# A nanobody against 6-carboxy-5,6,7,8-tetrahydropterin synthase

The target is bacterial 6-carboxy-5,6,7,8-tetrahydropterin synthase: MFEIKVIKYFKASHGLYNFQGEDEPIHEHHWRMEVVVTSEEVDVSGCAIDFHEVDQAIAEVIRPYEGKAFNDVEPFIEISPSAELIAKHFYNRLAPAFNKQHTALLSVTICEDDYHRATYFT

The starting nanobody, numbered sequentially along its chain, is: EVQLQASGGGLVQPGGSLRLSCAASGITVSDADMSWYRQAPGKQREVVATIFTSGYIIYQDSVEGRFTISRDMAKNTVYLQMNSLKPEDTAVYFCNAFSYDGSGRYYWGQGTQVTVSS

The predicted pose of the binder on its target:
Amino acid sequence: MFEIKVIKYFKASHGLYNFQGEDEPIHEHHWRMEVVVTSEEVDVSGCAIDFHEVDQAIAEVIRPYEGKAFNDVEPFIEISPSAELIAKHFYNRLAPAFNKQHTALLSVTICEDDYHRATYFT
Amino acid sequence: EVQLQASGGGLVQPGGSLRLSCAASGITVSDADMSWYRQAPGKQREVVATIFTSGYIIYQDSVEGRFTISRDMAKNTVYLQMNSLKPEDTAVYFCNAFSYDGSGRYYWGQGTQVTVSS
Repeated sequence: MFEIKVIKYFKASHGLYNFQGEDEPIHEHHWRMEVVVTSEEVDVSGCAIDFHEVDQAIAEVIRPYEGKAFNDVEPFIEISPSAELIAKHFYNRLAPAFNKQHTALLSVTICEDDYHRATYFT
Repeated sequence: EVQLQASGGGLVQPGGSLRLSCAASGITVSDADMSWYRQAPGKQREVVATIFTSGYIIYQDSVEGRFTISRDMAKNTVYLQMNSLKPEDTAVYFCNAFSYDGSGRYYWGQGTQVTVSS
């Protein structure tokens, strides 16, 4: 069993809904996304996954939010864009790309900064 | 209102071909991530193919090389060309959209039955 971690950075803003009784002002983070994929096997070159394909899938799910407020793009028009719920959303968007016969999406981590992160896994 | 109308299913012999169509209204197919899912009896729904808004495509391993997802902007329609069909491809096939603009949520079409049998 192999574990592969891929890291992607992107800029987006957010504000939590109903935080201590009112909506947070919109503010920007330089988000770090960590995607962990497991694989049972390697190919003839010894590679467990194709990093280009993983990078492309990650880029596609981030692209609608990059440079925007999460609050302006579904599902976060209605759902509060906490790191936890952002991680859950990205996990669900990525799972179809990696949940296959010999590979699985293990987790998605969303870091607001160097010290604050949330991980979603099933 | 977003609507996805899937069609083109049927009964076919092993090795045969079918083309599924998903006609969309209420969204533009190039502004959404468009997917085909399938669900065999007693099994969970699984993704078959996804075409992202950029045109980047991902296939499930079991169908790669046999199935082709495409979209026709003029008809606002997504296709799944299924070649070299096998009995294990028997399932109800569903069209799905995830729209990022204005109504960014999952939309599901009605299923269309594909049966591959001698």

The structures and binding effects described here may be plausible, but all are computed and none is measured.

## The CDR2 loop

The first mutant, Y56R, replaces an aromatic CDR2 residue with a positive one. The starting nanobody has no reliable pose on the target, so Tyr56 has no known partners. The predicted result is a loss in binding. The mutant cannot be placed with confidence either, and the start remains the working design.

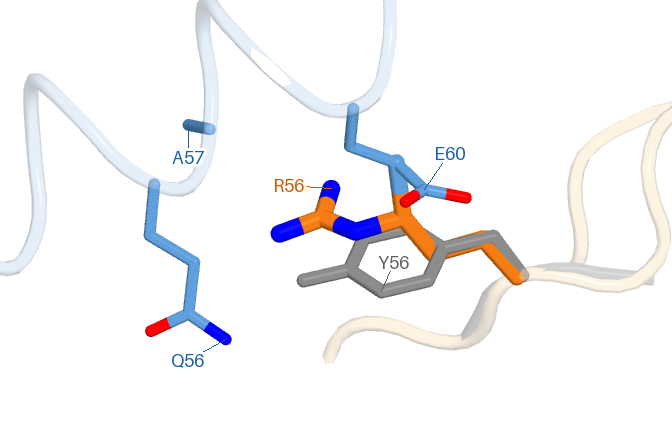
Y56R near target Gln56, Ala57 and Glu60, with the old binder laid onto the new pose; the old side chain is gray, the new one orange and the target's residues blue. Each close-up shows one of several predicted models, with close polar atoms joined by dashes; some don't hold up in repeat predictions, and the text doesn't count them.

F52E/T53D puts acids at two neighboring CDR2 positions, both without established contacts. According to the model, the pair decreases binding. The pose stays uncertain, so no contact explains the loss.

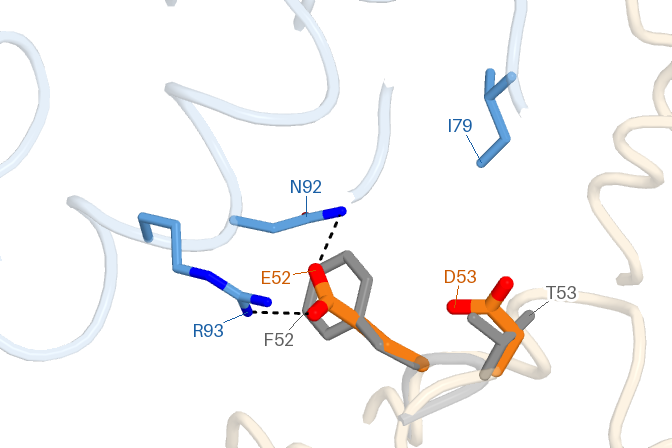
F52E/T53D near target Ile79, Asn92 and Arg93, with the old binder laid onto the new pose.

Y56Q exchanges the still unplaced Tyr56 for a neutral amide. Against the working design, its predicted binding is judged worse. There is again no dependable pose, though both polar replacements underperform the ring.

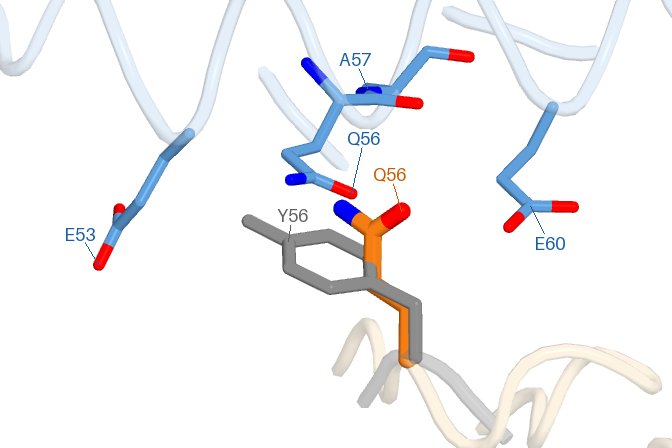
Y56Q beside target Glu53, Gln56, Ala57 and Glu60.

I58G removes the side chain of Ile58, whose partners are likewise unknown. The computed outcome is a loss. Glycine gives up hydrophobic surface and loosens the backbone, but without a trustworthy pose either explanation is a guess.

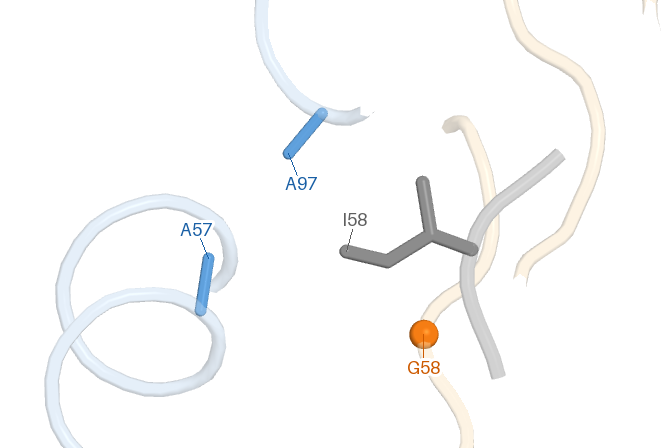
I58G near target Ala57 and Ala97.

## CDR2 and CDR3

T53I/F98L makes a CDR2 threonine hydrophobic and shrinks a CDR3 phenylalanine, neither of which has defined contacts. In the model, binding increases greatly, and this mutant becomes the working design. A credible pose emerges, with Leu98 against the target's Pro64 and Val73 and Ile53 grazing its Arg63. Leucine plausibly suits that small nonpolar patch, but the credit cannot be divided between the swaps.

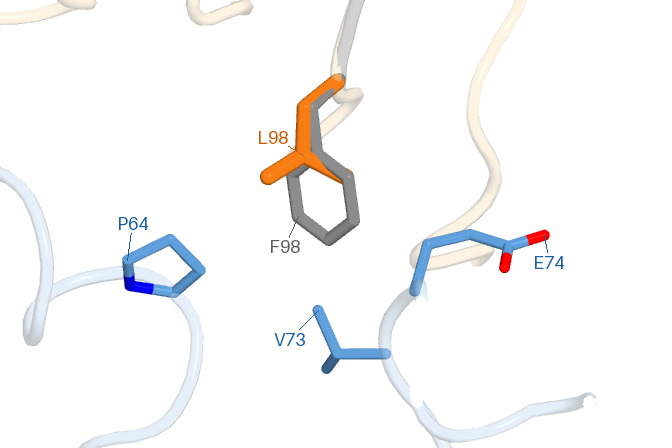
F98L beside target Pro64, Val73 and Glu74, with the old binder laid onto the new pose.

Y56L changes a tyrosine that, in this pose, hydrogen-bonds to the target's Glu53 and lies against its Gln56 and Glu60. Predicted binding is judged far worse. Leucine keeps the packing but cannot make the hydrogen bond. Elsewhere, the binder's Asp33 comes close to the like-charged target Glu60, and the salt bridge from binder Arg105 to target Glu74 breaks. Hydrophobic bulk alone seems insufficient here.

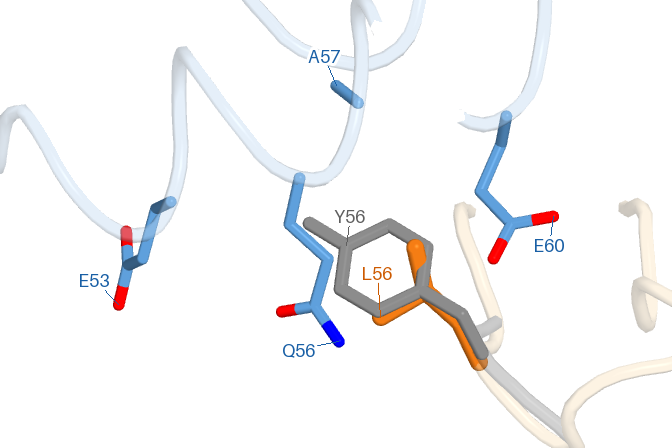
Y56L beside target Glu53, Gln56, Ala57 and Glu60.

Y59E/Y106F alters CDR2's Tyr59, whose backbone hydrogen-bonds to target Lys100, and CDR3's Tyr106, which rests on target Glu74. The prediction is rough parity, so the working design stays. The backbone bond survives, and Phe106 contacts both Glu74 and Pro75 of the target. Binder Thr50 gains a hydrogen bond to target Arg93, while binder Glu64 loses its salt bridge to Lys100, changes that may offset each other.

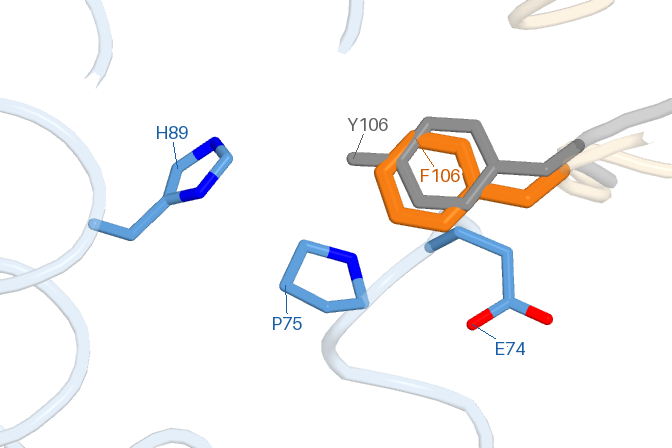
Y106F beside target Glu74, Pro75 and His89.

D101L replaces a CDR3 aspartate that has no stable contact with the target. Modelled binding is essentially unaffected, and the swap is not kept. Leucine finds no partner either, which may explain the indifference, although binder Gly104 gains a backbone hydrogen bond to target Asp72.

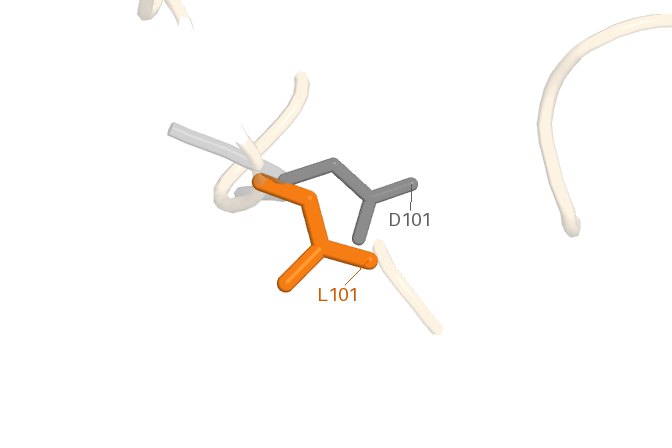
D101L, with no target residue close enough to be drawn.

I58Y/Y106N changes Ile58, which sits on the target's Pro96 and Ala97, and Tyr106, which rests on its Glu74. Predicted binding is judged far worse, and the pose becomes unreliable. Tyrosine may be too bulky for the proline and alanine patch, or asparagine may be a poor substitute for a ring; this mutant cannot separate the two.

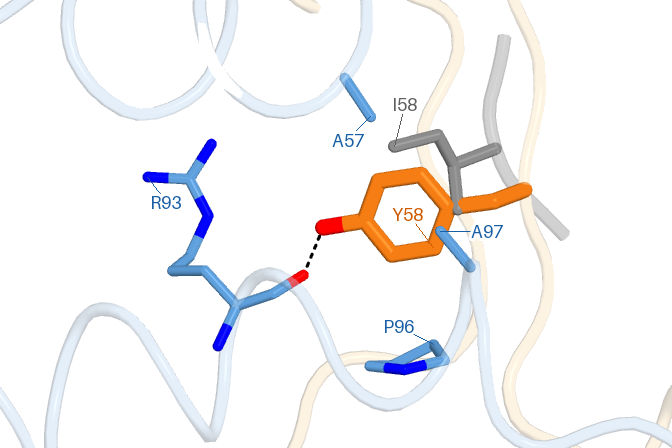
I58Y near target Ala57, Arg93, Pro96 and Ala97.

## Across the three CDR loops

D33V/S103H replaces two lightly engaged residues: CDR1's Asp33 brushes target Pro64, and CDR3's Ser103 brushes target Asp72 and Ile77. The computed result is a loss. Val33 only grazes target Arg93, and His103 lies against Asp72. Binder Arg105 loses its salt bridge to target Glu74, which may cost more than the histidine's packing earns.

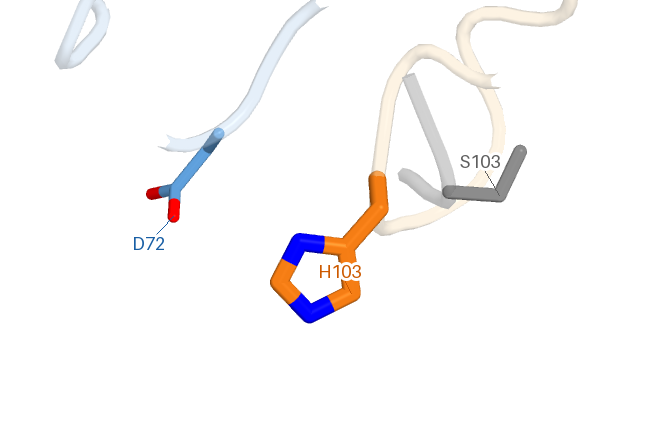
S103H beside target Asp72.

Y56K/G104S removes the tyrosine that engages target Glu53, Gln56 and Glu60, and adds a side chain to CDR3's Gly104, which bonds backbone to backbone with target Glu74. According to the model, binding falls sharply, and no reliable pose remains. Lysine might seem a natural partner for those glutamates, but it lacks the flat ring, and serine may also disturb CDR3.

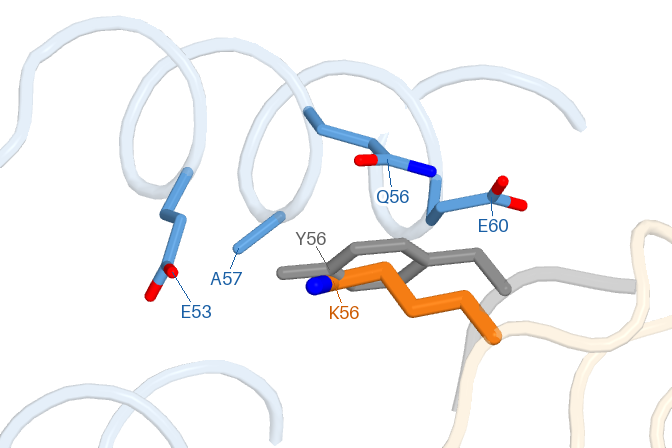
Y56K near target Glu53, Gln56, Ala57 and Glu60.

I58S/Y106F revisits Ile58, on target Pro96 and Ala97, and Tyr106, on target Glu74. Its predicted binding is judged far worse. Ser58 hardly reaches its partners, while Phe106 again contacts target Glu74 and Pro75. Because Y106F was tolerated alongside Y59E, the lost hydrophobic packing at position 58 is the likelier cause.

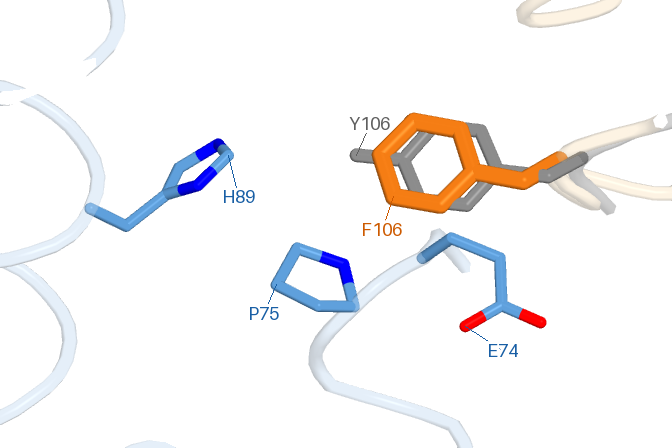
Y106F, in the I58S/Y106F mutant, beside target Glu74, Pro75 and His89.

I57T/Y100V changes CDR2's Ile57, which has no lasting target contact, and CDR3's Tyr100, which lies on target Arg63 and Pro64. The predicted result is a gain, and both swaps enter the working design. Val100 keeps the Pro64 contact and makes a backbone hydrogen bond to target Lys68, while binder Asp33 forms a salt bridge with Arg63. Thr57 stays out of contact. The new polar bonds may help, but neither swap is tested alone.

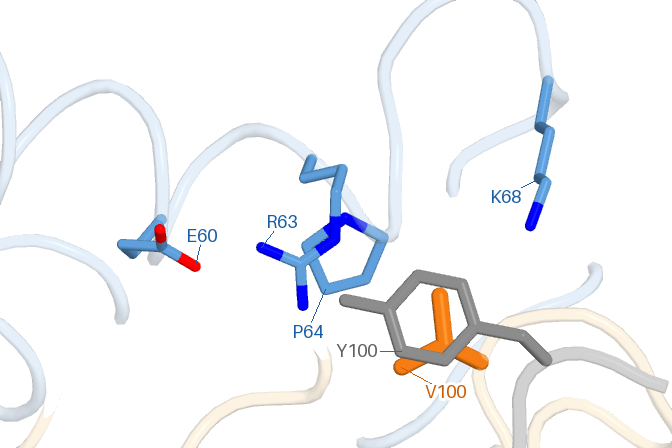
Y100V beside target Glu60, Arg63, Pro64 and Lys68.

S35G/S99D alters CDR1's Ser35, which just reaches target Arg93, and CDR3's Ser99, which has no consistent partner. In the model, binding increases, and both swaps are carried forward. Neither new residue holds a target contact, but binder Leu98 picks up packing against target Val73 that the preceding design lacked. The effect is probably indirect, perhaps through the seating of CDR3.

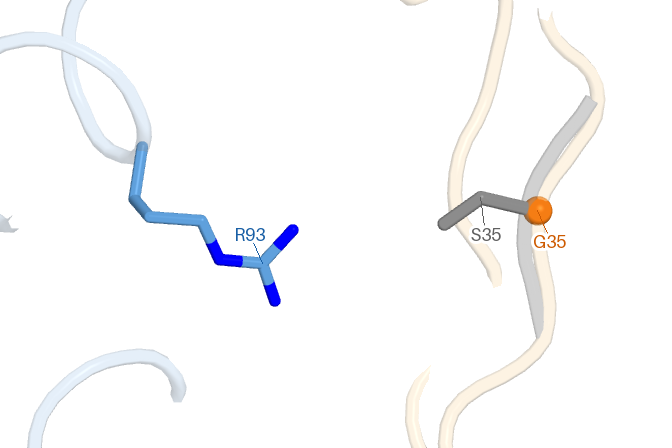
S35G near target Arg93.

## The CDR3 and CDR2 contacts

V100Y restores tyrosine in place of the valine that touches target Pro64 and bonds through its backbone to target Lys68. Predicted binding is judged better, making this the working design. The ring spans the target's Arg63, Pro64 and Val73. That broader coverage seems to outweigh losing the Lys68 bond and the contacts of binder Asp33 and Ile53 with Arg63. It also cautions against crediting valine for the earlier gain, although the surrounding sequence has since changed.

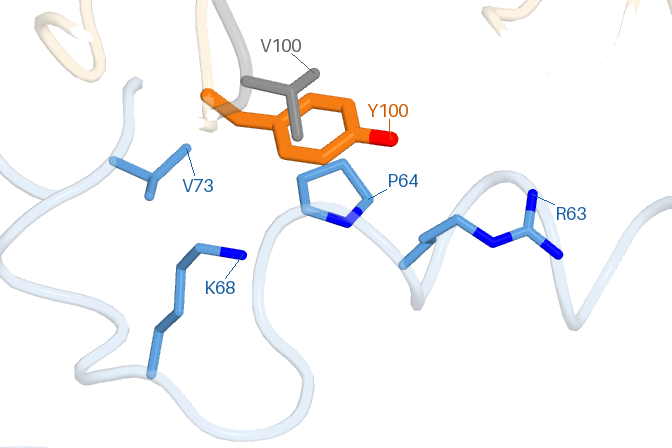
V100Y beside target Arg63, Pro64, Lys68 and Val73.

G104A adds a methyl group to the glycine whose backbone pairs with that of target Glu74. The computed outcome is a large loss. The backbone bond persists, Ala104 touches target Val73, and binder Phe52 gains contact with target Val61, but binder Tyr100 loses its hold on Val73. The methyl may crowd out the ring, or the loop may need a shape that glycine adopts more easily. Either would fit the poor showing of the mutant containing G104S.

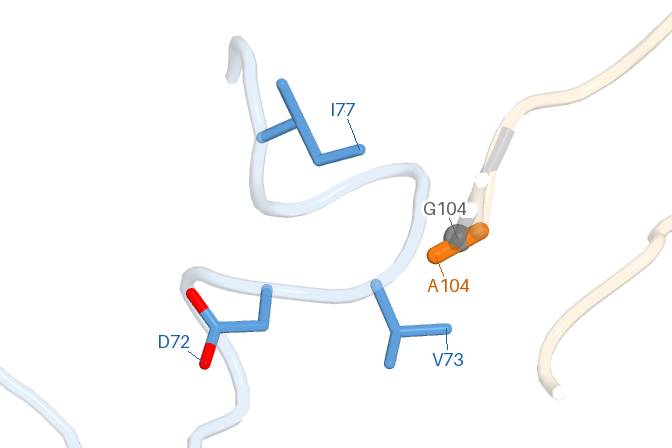
G104A beside target Asp72, Val73 and Ile77.

F52W/S54G changes two CDR2 residues that share target Glu60: Phe52 lies against it and Ser54 hydrogen-bonds to it. According to the model, binding drops steeply, and the pose is no longer dependable. A larger ring may not fit and glycine cannot supply the hydroxyl, so either swap could be responsible.

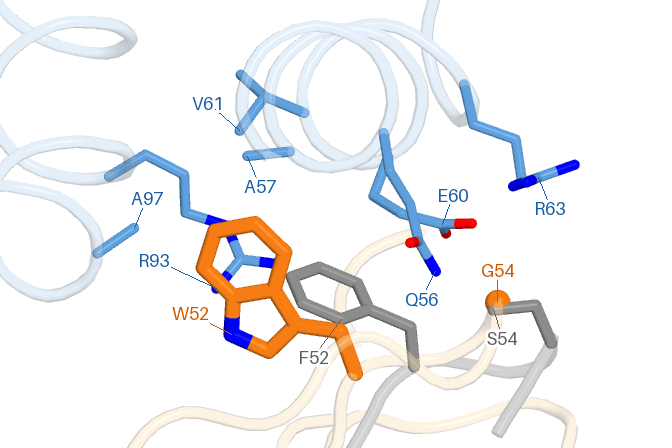
F52W/S54G near target Gln56, Ala57, Glu60, Val61 and Arg63.

## The whole interface

The best design is the working design left by V100Y, which differs from the start by S35G/T53I/I57T/F98L/S99D. It has a confidently modelled interface and is predicted to bind far better than the start.

Its sequence is: EVQLQASGGGLVQPGGSLRLSCAASGITVSDADMGWYRQAPGKQREVVATIFISGYTIYQDSVEGRFTISRDMAKNTVYLQMNSLKPEDTAVYFCNALDYDGSGRYYWGQGTQVTVSS

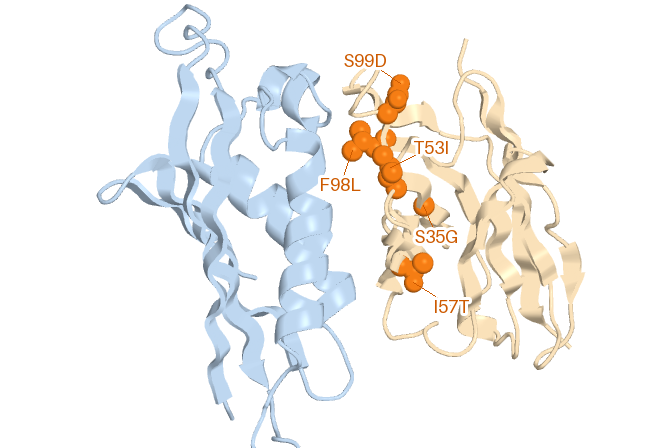
The final complex, with the target pale blue, the binder pale orange and the side chains that differ from the start as orange spheres.

In CDR2, the predictions favor tyrosine at position 56, its ring against the target helix at Gln56, Ala57 and Glu60 and its hydroxyl reaching target Glu53. They also favor retaining Phe52 and Ser54 against Glu60, though each was changed only in a pair. Position 58 suits a medium hydrophobic side chain, isoleucine, on target Pro96 and Ala97, with framework Val47 also touching Pro96. Target Lys100 is held by the backbone of binder residue 59 and by framework Asp61 and Glu64.

In CDR3, the predictions favor Leu98 and Tyr100 covering the target's Pro64 and Val73, and glycine at 104 for the backbone bond to target Glu74. Binder Arg105 supplies a positive charge for target Glu74 and Glu78 and packs against Ile77, while position 106 appears to accept either tyrosine or phenylalanine over Glu74 and Pro75. Binder Asp101 now forms a salt bridge with target Lys68, although it was replaceable earlier.

The predictions argue against trading the ring at 56 for a charged, amide or aliphatic side chain, against shrinking Ile58 and possibly enlarging it, and against adding even a methyl group at 104.